# Designing a nanobody against a BLUF domain-containing protein

The target is a BLUF domain-containing protein from Thiobacillus.

Target sequence: MTERRELLYLSALAGGVSPACVGGIVRHARSRNVGRGIRSVLVFDGWRFCQYFSGSAGALETLAQRLQADARHADFTLLHTGPPSGAPLVALPLVFALCYDAGLDAVAAARGAEALDAFRRLLPQLDASTAEPLLKRVSGF

Starting nanobody, numbered sequentially along the chain: QVQLQESGGGLVQAGGSLRLSCAASGSGVNINNAGWYRQAPGKQREFVAISDDEGLDYAGSVKGRFTISRDNAKNTVYLQMNSLEPEDTAVYYCNVFQRFKTYWGQGTQVTVSA

In silico complex, binder last:
């Protein structure tokens, strides 16, 4: 029986790396997450990445190690990890959203459960700015 | 608690080889997610190689010259370093990522002379 976990990290786009690479990063990450049973929400604000993951402990450990080794971002900070805190935040391998304001500041200033709570509060604000809601809950998966 | 001990560093001439070892110990320790990093004087620590259940990966600057491997029975991670150049001079650190924590060794000096 594989232990389930959730994980939230923050990082910055590395110096000298163009934001234009984000599309490729997203496509690659989505594909890997399908194969690993990982569900995630990635928020990018033009210079920072903040991503929530849900999956098995082993899959998330491997993913976190790979993220820490990825030179396309810097200042990798693991804001929160723990057992699932409630219903799944997302049902898809990767939901991508842009944050056009300073909405990530509250998340970046927090750690642990407070950081996850701040992230949860941010997502509905991003939903209001997109054509499709980000916070669809999935029962039965 | 995971503890890591590197060994195998030293002075070598350009074109030479070294093999670094990193022995992990502690209750419940495993090396499923292990890596090597290095820090040259005046620079930030940089990625060299990783080993995990998705396989192996290398920094572009060492690909084809360095090989990471592990011996699970000994809880030991290795870095075989061939065709060494002066630019490889650095303190080399191993790490293990386990239970969502990163554990670092104390580092081992590698010096490559021209």
């Amino acid at each position: 029986m594989t232990e389930r976990r959730e994980l939230l990290y923050l990082s910055a786009l590395a110096g000298g790396v163009s934001p234009a690479c984000v599309g490729g990063i997203v496509r690659h990450a989505r594909s890997r997450n399908v194969g690993r049973g990982i569900r995630s929400v990635l928020v990018f604000d033009g210079w920072r990445f903040c991503q929530y993951f849900s999956g098995s402990a082993g899959a998330l450990e491997t993913l976190a190690q790979r993220l820490q080794a990825d030179a396309r971002h810097a200042d990798f900070t693991l804001l929160h990890t723990g057992p699932p805190s409630g219903a799944p935040l997302v049902a898809l391998p990767l939901v991508f959203a842009l944050c056009y304001d300073a909405g990530l500041d509250a998340v970046a200033a927090a750690r642990g459960a407070e950081a996850l709570d701040a992230f949860r509060r941010l997502l509905p604000q991003l939903d209001a700015s997109t054509a499709e809601p980000l916070l669809k809950r999935v029962s039965g998966f | 608690q995971v503890q890591l001990q590197e060994s195998g560093g030293g002075l070598v001439q350009a074109g030479g080889s070294l093999r670094l070892s990193c022995a992990a110990s502690g209750s419940g320790v495993n090396i499923n997610n292990a890596g090597w990093y290095r820090q040259a004087p005046g620079k930030q620590r940089e990625f060299v190689a990783i080993s995990d259940d998705e396989g192996l990966d290398y920094a572009g600057s060492v690909k084809g010259r360095f090989t990471i491997s592990r011996d699970n029975a000994k809880n030991t991670v290795y870095l075989q370093m061939n065709s060494l150049e002066p630019e490889d001079t650095a303190v080399y650190y191993c790490n293990v990522f386990q239970r969502f924590k990163t554990y670092w060794g104390q580092g081992t000096q590698v010096t490559v002379s021209a």

All structures described here are computed, and every effect on binding is a prediction, not a measurement.

## Step 1. Ile50 to Tyr and Asp57 to Ser

Changing Ile50 to Tyr and Asp57 to Ser, both in the binder's CDR2, is predicted to weaken binding greatly. The starting design remains the template, the best design so far, on which the next change is made. Its Ile50 lies against Gln65, Arg66 and Ala69 of a target helix, while Asp57 only grazes Arg66. The variant cannot be placed reliably on the target. A tyrosine ring may be too large for the space at position 50, but the two changes cannot be judged separately.

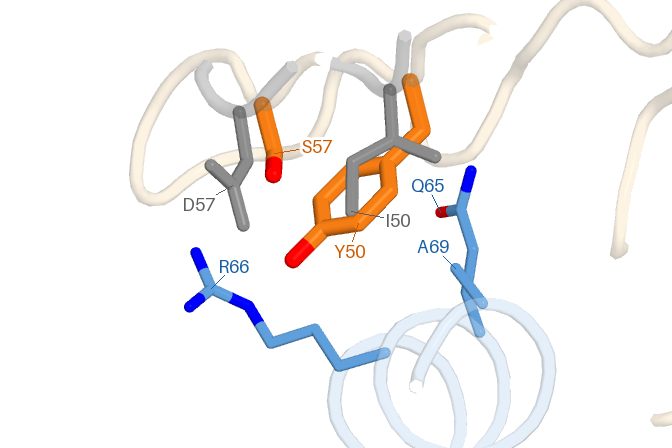
Ile50 to Tyr and Asp57 to Ser near target Gln65, Arg66 and Ala69, with old side chains in gray, new ones in orange and target residues in blue. In every panel, a dashed line is a polar contact in that particular model; the discussion ignores those that don't recur across predictions.

## Step 2. Asn33 to His and Thr102 to Ile

With Asn33 changed to His in CDR1 and Thr102 to Ile in CDR3, predicted binding is sharply reduced. In the template, Asn33 hydrogen-bonds to target Thr62 and rests against Gln65, and Thr102 hydrogen-bonds to target Gln68. Histidine is bulkier than asparagine, and isoleucine lacks the hydroxyl of threonine. Either could disturb these polar contacts, though the variant yields no dependable complex to examine. Neither change is kept.

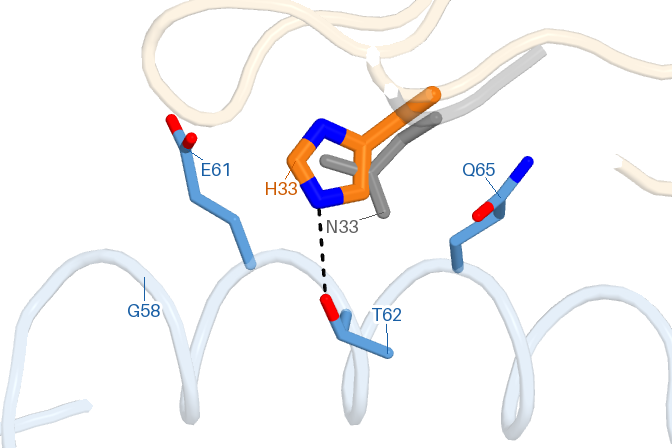
Asn33 to His, with target Gly58, Glu61, Thr62 and Gln65.

## Step 3. Ser51 to Arg

Replacing Ser51 of CDR2 with Arg brings a large predicted loss, and the template stands. The serine makes only marginal contact with target Gln65, so lost contacts hardly explain why the modelled binding mode becomes uncertain. One possibility is that this position supports the shape of CDR2, which a long, charged side chain could disturb.

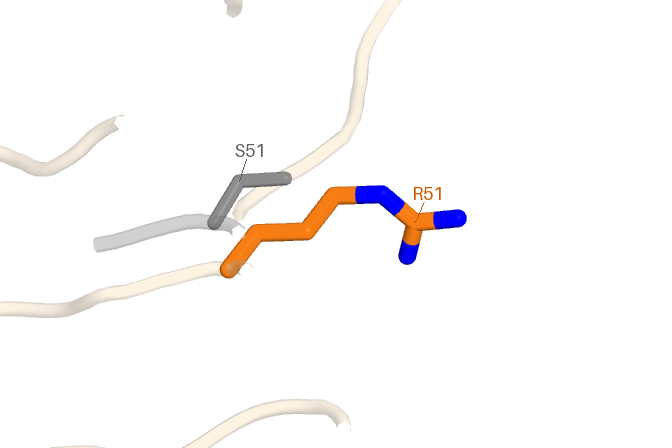
Ser51 to Arg, with no target residue near enough to be drawn.

## Step 4. Ala34 to Val

Changing Ala34 to Val in CDR1 is predicted to strengthen binding, and the variant becomes the template. Both residues form a backbone hydrogen bond to target Gln65, so the contacts do not account for the gain. The branched valine may fill space better or steady the backbone that makes this bond.

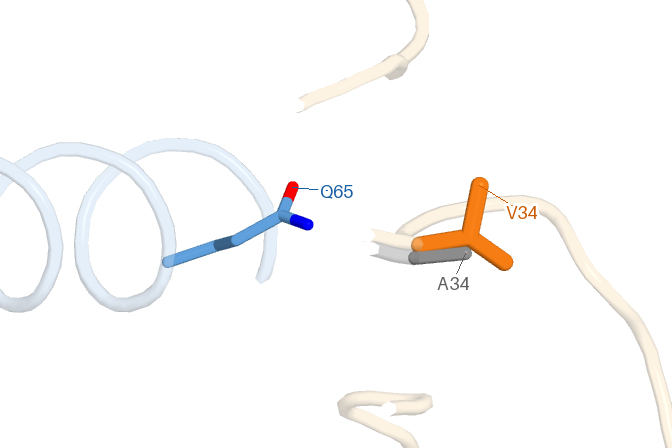
Ala34 to Val, with target Gln65.

## Step 5. Glu54 to Lys

Predicted binding falls steeply when Glu54 of CDR2 becomes Lys, and the change is dropped. The glutamate forms salt bridges with target Arg32, Arg36 and Arg66 and lies against Arg36 and Thr62. Lysine would bring a positive charge into this cluster of arginines, replacing attraction with repulsion. That probably explains why no convincing complex emerges.

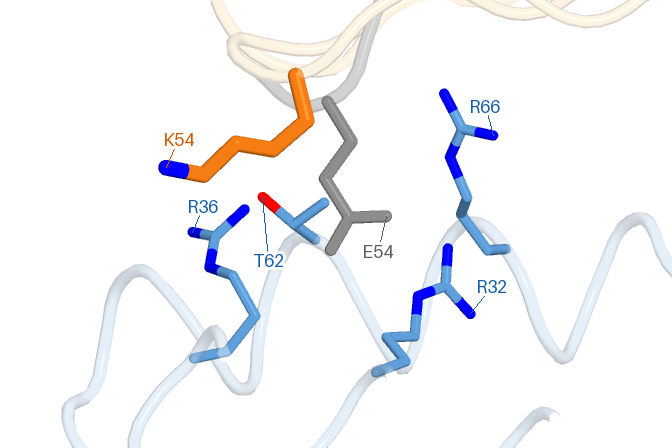
Glu54 to Lys, laid onto the earlier design's pose, with target Arg32, Arg36, Thr62 and Arg66.

## Step 6. Asp52 to Ala

The change of Asp52 to Ala, also in CDR2, is predicted to impair binding severely. In the template, which is retained, the aspartate sits against target Thr62 and forms a salt bridge with Arg66. The variant has no well-defined position on the target. Alanine gives up reach, hydrogen bonding and charge at once, and this step alone cannot show which of them matters.

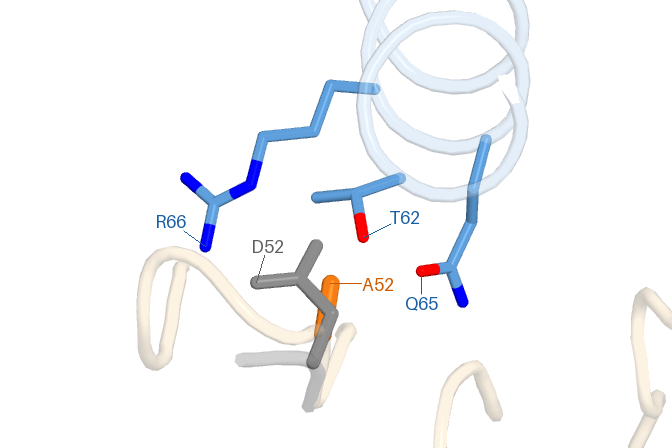
Asp52 to Ala, laid onto the earlier design's pose, with target Thr62, Gln65 and Arg66.

## Step 7. Asp53 to Leu

Substituting Leu for Asp53 in CDR2 gives a large predicted loss and is not carried forward. The aspartate forms a salt bridge with target Arg36 and both touches and hydrogen-bonds to Thr62, whereas the leucine merely brushes Thr62. Farther away, the backbone hydrogen bond from binder Phe100 to target Glu61 also disappears. Leucine is branched much like aspartate, so the result suggests that this site needs a polar, probably acidic, group.

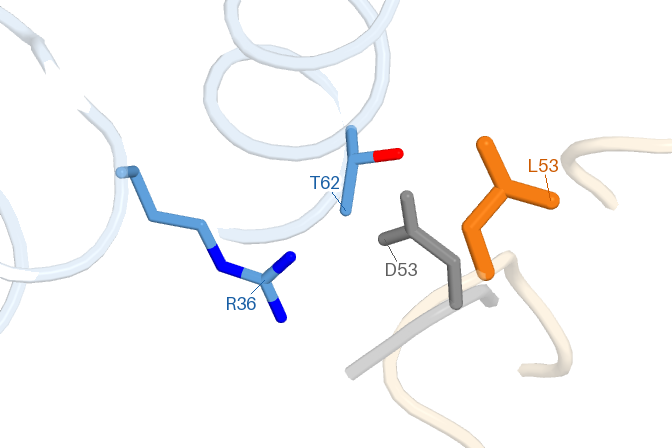
Asp53 to Leu, with target Arg36 and Thr62.

## Step 8. Phe100 to Asn

Changing Phe100 to Asn in CDR3 is predicted to weaken binding greatly, so Phe100 stays. Its ring lies between the target's strand residues Arg5, Leu7 and Thr81 and helix residues Leu60 and Glu61, and its backbone hydrogen-bonds to Glu61. The leucines and the nonpolar parts of the other side chains offer a good surface for an aromatic ring. Small, polar asparagine would probably leave it poorly covered, and the variant finds no reliable binding mode.

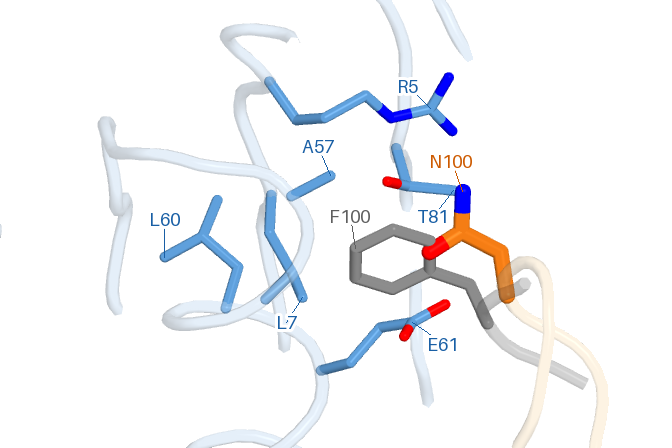
Phe100 to Asn, laid onto the earlier design's pose, with target Arg5, Leu7, Ala57, Leu60, Glu61 and Thr81.

## Step 9. Arg99 to Lys

With Arg99 of CDR3 changed to Lys, predicted binding is essentially unchanged, and the template keeps Arg99. Either residue hydrogen-bonds to target Glu61 through its backbone, which may be why one long, basic side chain serves as well as another. The neighbouring backbone bond from Phe100 to Glu61 is lost without evident cost, suggesting that its loss was not the main problem in step 7.

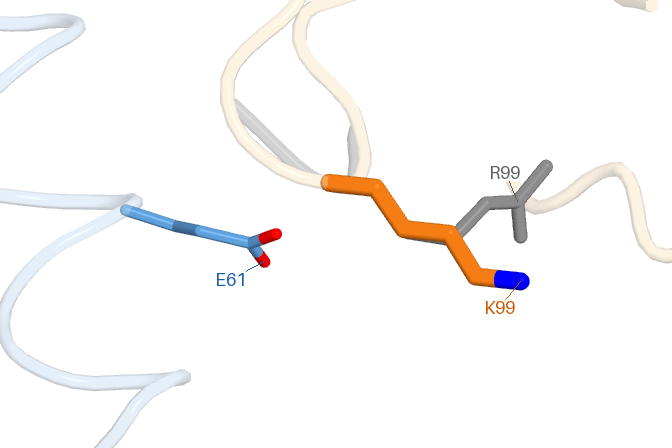
Arg99 to Lys, with target Glu61.

## Step 10. Asp52 to Ser and Phe100 to Leu

Together, Asp52 to Ser and Phe100 to Leu are predicted to impair binding severely, and both are discarded. No trustworthy complex is obtained. Serine is polar but may be too short to replace aspartate beside target Thr62 and Arg66. Leucine is hydrophobic but lacks the broad, flat face that phenylalanine presents to the surface around target Leu7 and Leu60. Either change, or both, could be responsible.

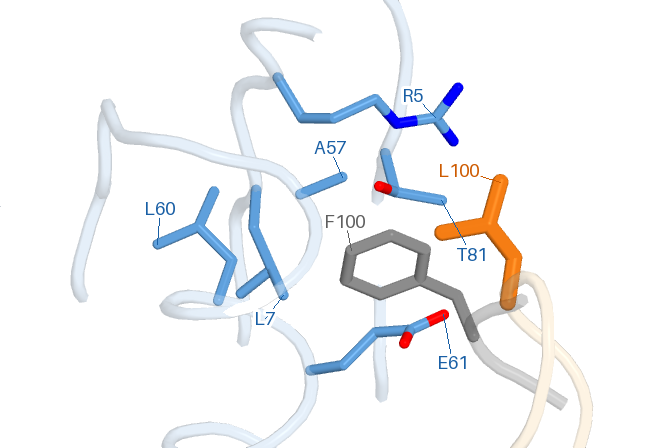
Phe100 to Leu, laid onto the earlier design's pose, with target Arg5, Leu7, Ala57, Leu60, Glu61 and Thr81.

## Step 11. Ser51 to Pro

Predicted binding is greatly reduced by changing Ser51 to Pro, and the serine is retained. As in step 3, the placement of the binder becomes uncertain, although Ser51 scarcely reaches target Gln65. Proline restricts the backbone and removes its amide hydrogen. Since two such different replacements both fare badly, the serine probably helps to position its CDR2 neighbours.

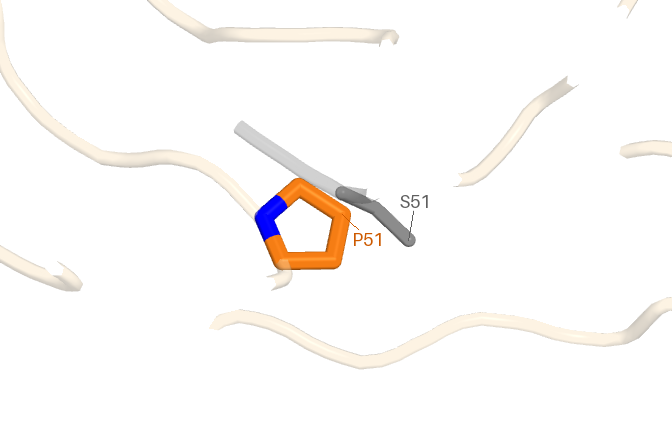
Ser51 to Pro, with no target residue near enough to be drawn.

## Step 12. Phe100 to Tyr

Changing Phe100 to Tyr produces a large predicted loss, leaving the template as it is. Tyrosine adds only a hydroxyl to the ring that contacts target Arg5, Leu7, Leu60, Glu61 and Thr81, yet the complex can no longer be modelled with confidence. The hydroxyl may be crowded, or buried without a partner. Taken with the asparagine result, this suggests a site that is selective for both size and nonpolar character.

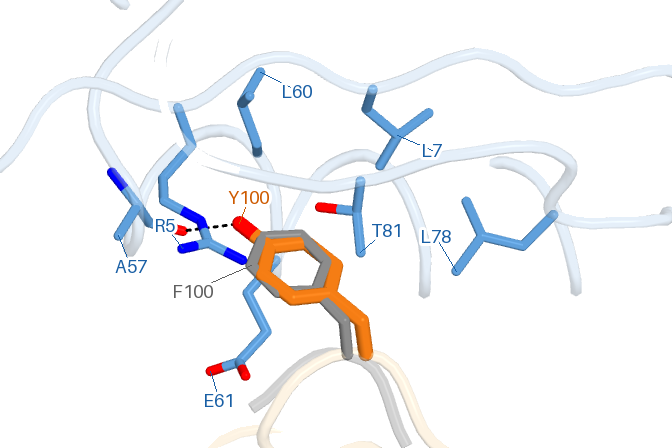
Phe100 to Tyr, with target Arg5, Leu7, Ala57, Leu60, Glu61, Leu78 and Thr81.

## Step 13. Glu54 to His

Replacing Glu54 with His is predicted to weaken binding sharply and is not adopted. Histidine is mostly neutral and cannot reproduce the glutamate's salt bridges to target Arg32, Arg36 and Arg66. Like the lysine variant, this one has no clear binding mode. Repulsion is therefore probably not the whole explanation for step 5, and the negative charge itself appears to be needed.

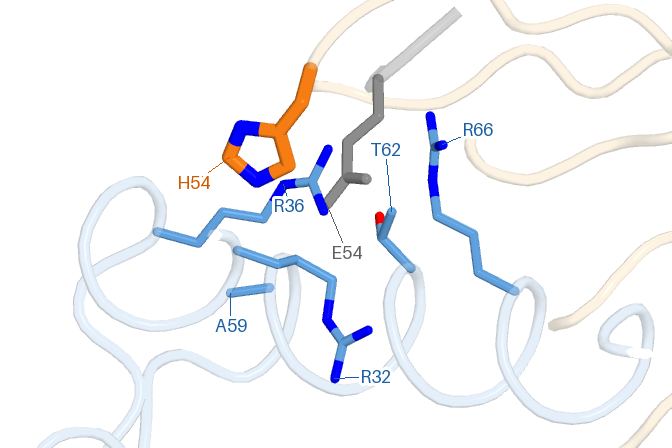
Glu54 to His, with target Arg32, Arg36, Ala59, Thr62 and Arg66.

## Step 14. Asp57 to Glu

Lengthening Asp57 to Glu leaves predicted binding about the same, so the template keeps the aspartate. Both side chains only skim target Arg66, and the extra methylene gains no salt bridge. Binder Phe97 loses a contact with target Gln65, with no apparent penalty. Position 57 seems to lie at the rim of the interface, where there is room for some variation.

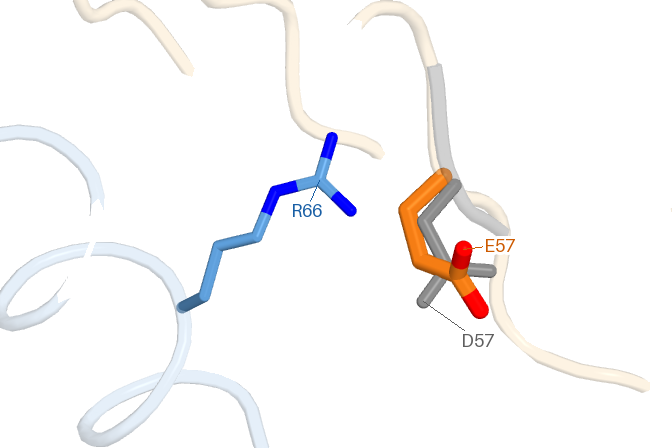
Asp57 to Glu, with target Arg66.

## Step 15. Asp52 to Asn

Changing Asp52 to Asn is predicted to improve binding, and this variant, which also carries Val34, becomes the template. The asparagine stays against target Thr62 and exchanges the salt bridge with Arg66 for a hydrogen bond to Gln65. Nearby, binder Asn33 gains a hydrogen bond to Gln65, Glu54 comes to rest against Arg66, and Asp57 takes up a salt bridge with that arginine. The backbone bond from binder Gly55 to Arg66 is lost, as is the contact between Phe97 and Gln65.

Charge at position 52 is thus dispensable in the model. Asparagine keeps the size and polarity that alanine lacked and can also donate hydrogen bonds, which may suit Gln65 while other acidic residues attend to Arg66.

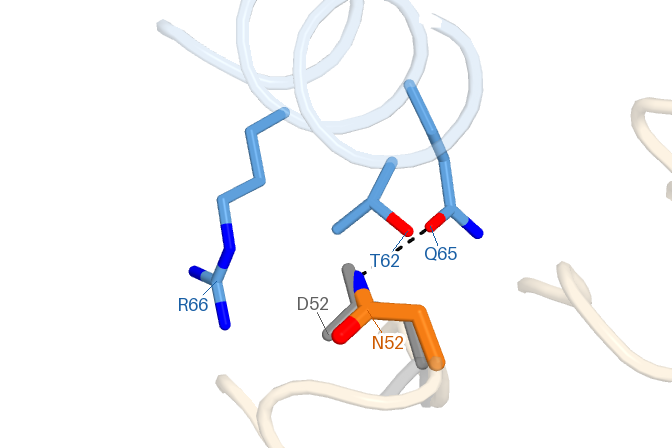
Asp52 to Asn, with target Thr62, Gln65 and Arg66.

## Step 16. Asn33 to Thr

A large predicted loss follows the change of Asn33 to Thr, which is set aside. In the current template, Asn33 hydrogen-bonds to target Thr62 and Gln65 and lies against the latter. Threonine is shorter and branches close to the backbone, so it probably cannot span these partners, and no credible complex results. A need for asparagine's particular shape would also fit step 2, although histidine was not tested alone.

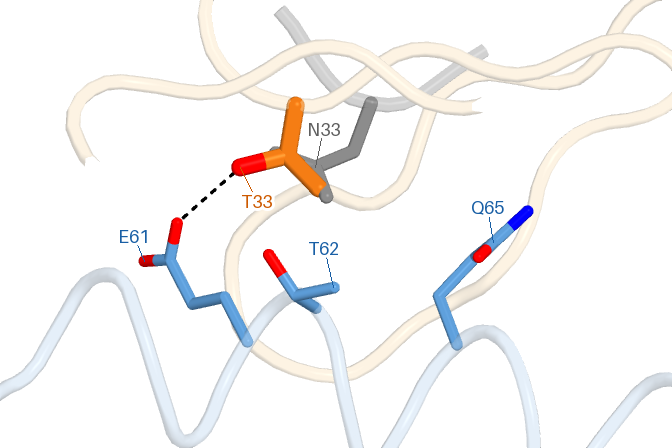
Asn33 to Thr, with target Glu61, Thr62 and Gln65.

## Step 17. Asp57 to His and Thr102 to Asn

With Asp57 changed to His and Thr102 to Asn, predicted binding is improved, and both changes are kept. His57 hydrogen-bonds to target Arg66 in place of the salt bridge, and Asn102 preserves the hydrogen bond to target Gln68. Binder Phe97 regains its contact with Gln65. Meanwhile, Asn33 loses its hydrogen bond to Gln65, and Glu54 no longer lies against Arg66, though their salt bridge persists. These exchanges do not clearly explain the gain, and neither change can be credited alone.

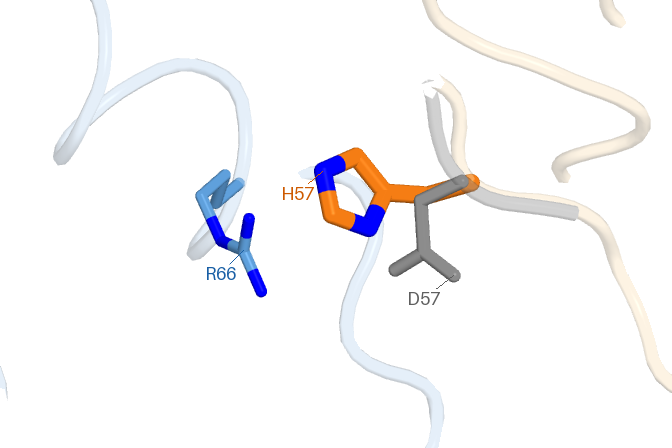
Asp57 to His, with target Arg66.

## The resulting design and what the target favors

The best design combines Ala34 to Val, Asp52 to Asn, Asp57 to His and Thr102 to Asn. Its interface is modelled with confidence, and it is predicted to bind far better than the starting nanobody.

Final sequence: QVQLQESGGGLVQAGGSLRLSCAASGSGVNINNVGWYRQAPGKQREFVAISNDEGLHYAGSVKGRFTISRDNAKNTVYLQMNSLEPEDTAVYYCNVFQRFKNYWGQGTQVTVSA

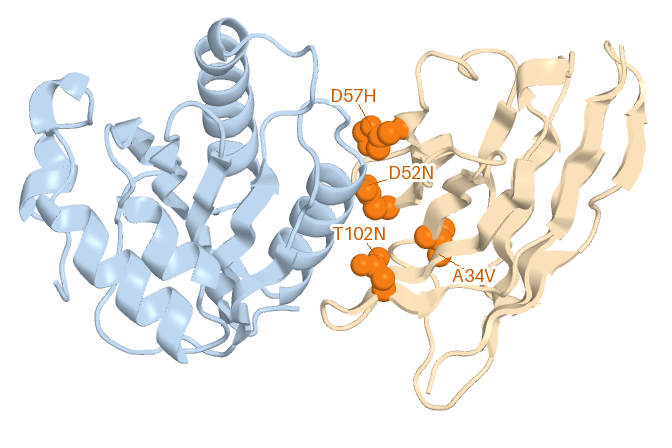
The whole final complex, with the target in pale blue, the binder in pale orange and the side chains that differ from the start as orange spheres.

The predictions favor a binder anchored by acidic residues in CDR2 and an aromatic ring in CDR3. Glu54 meets target Arg32, Arg36 and Arg66, with Asp53 beside it at Arg36 and Thr62. Phe100 covers the surface around target Leu7 and Leu60, where even tyrosine is a poor substitute.

Along the target helix bearing Thr62, Gln65 and Gln68, the predictions favor neutral hydrogen-bonding side chains: asparagine at binder positions 33 and 52 and, as a pair, His57 and Asn102. Valine is preferred to alanine at 34, and position 99 accepts arginine or lysine. Ile50, Phe47 and Phe97 supply nonpolar contacts along the same helix, though none was tested alone.

The changes to avoid, by the same predictions, are removing the acid at 53 or 54, shortening the side chain at 33 or 52, replacing Phe100 with a smaller or more polar residue, and putting arginine or proline in place of Ser51, despite how little that serine touches the target.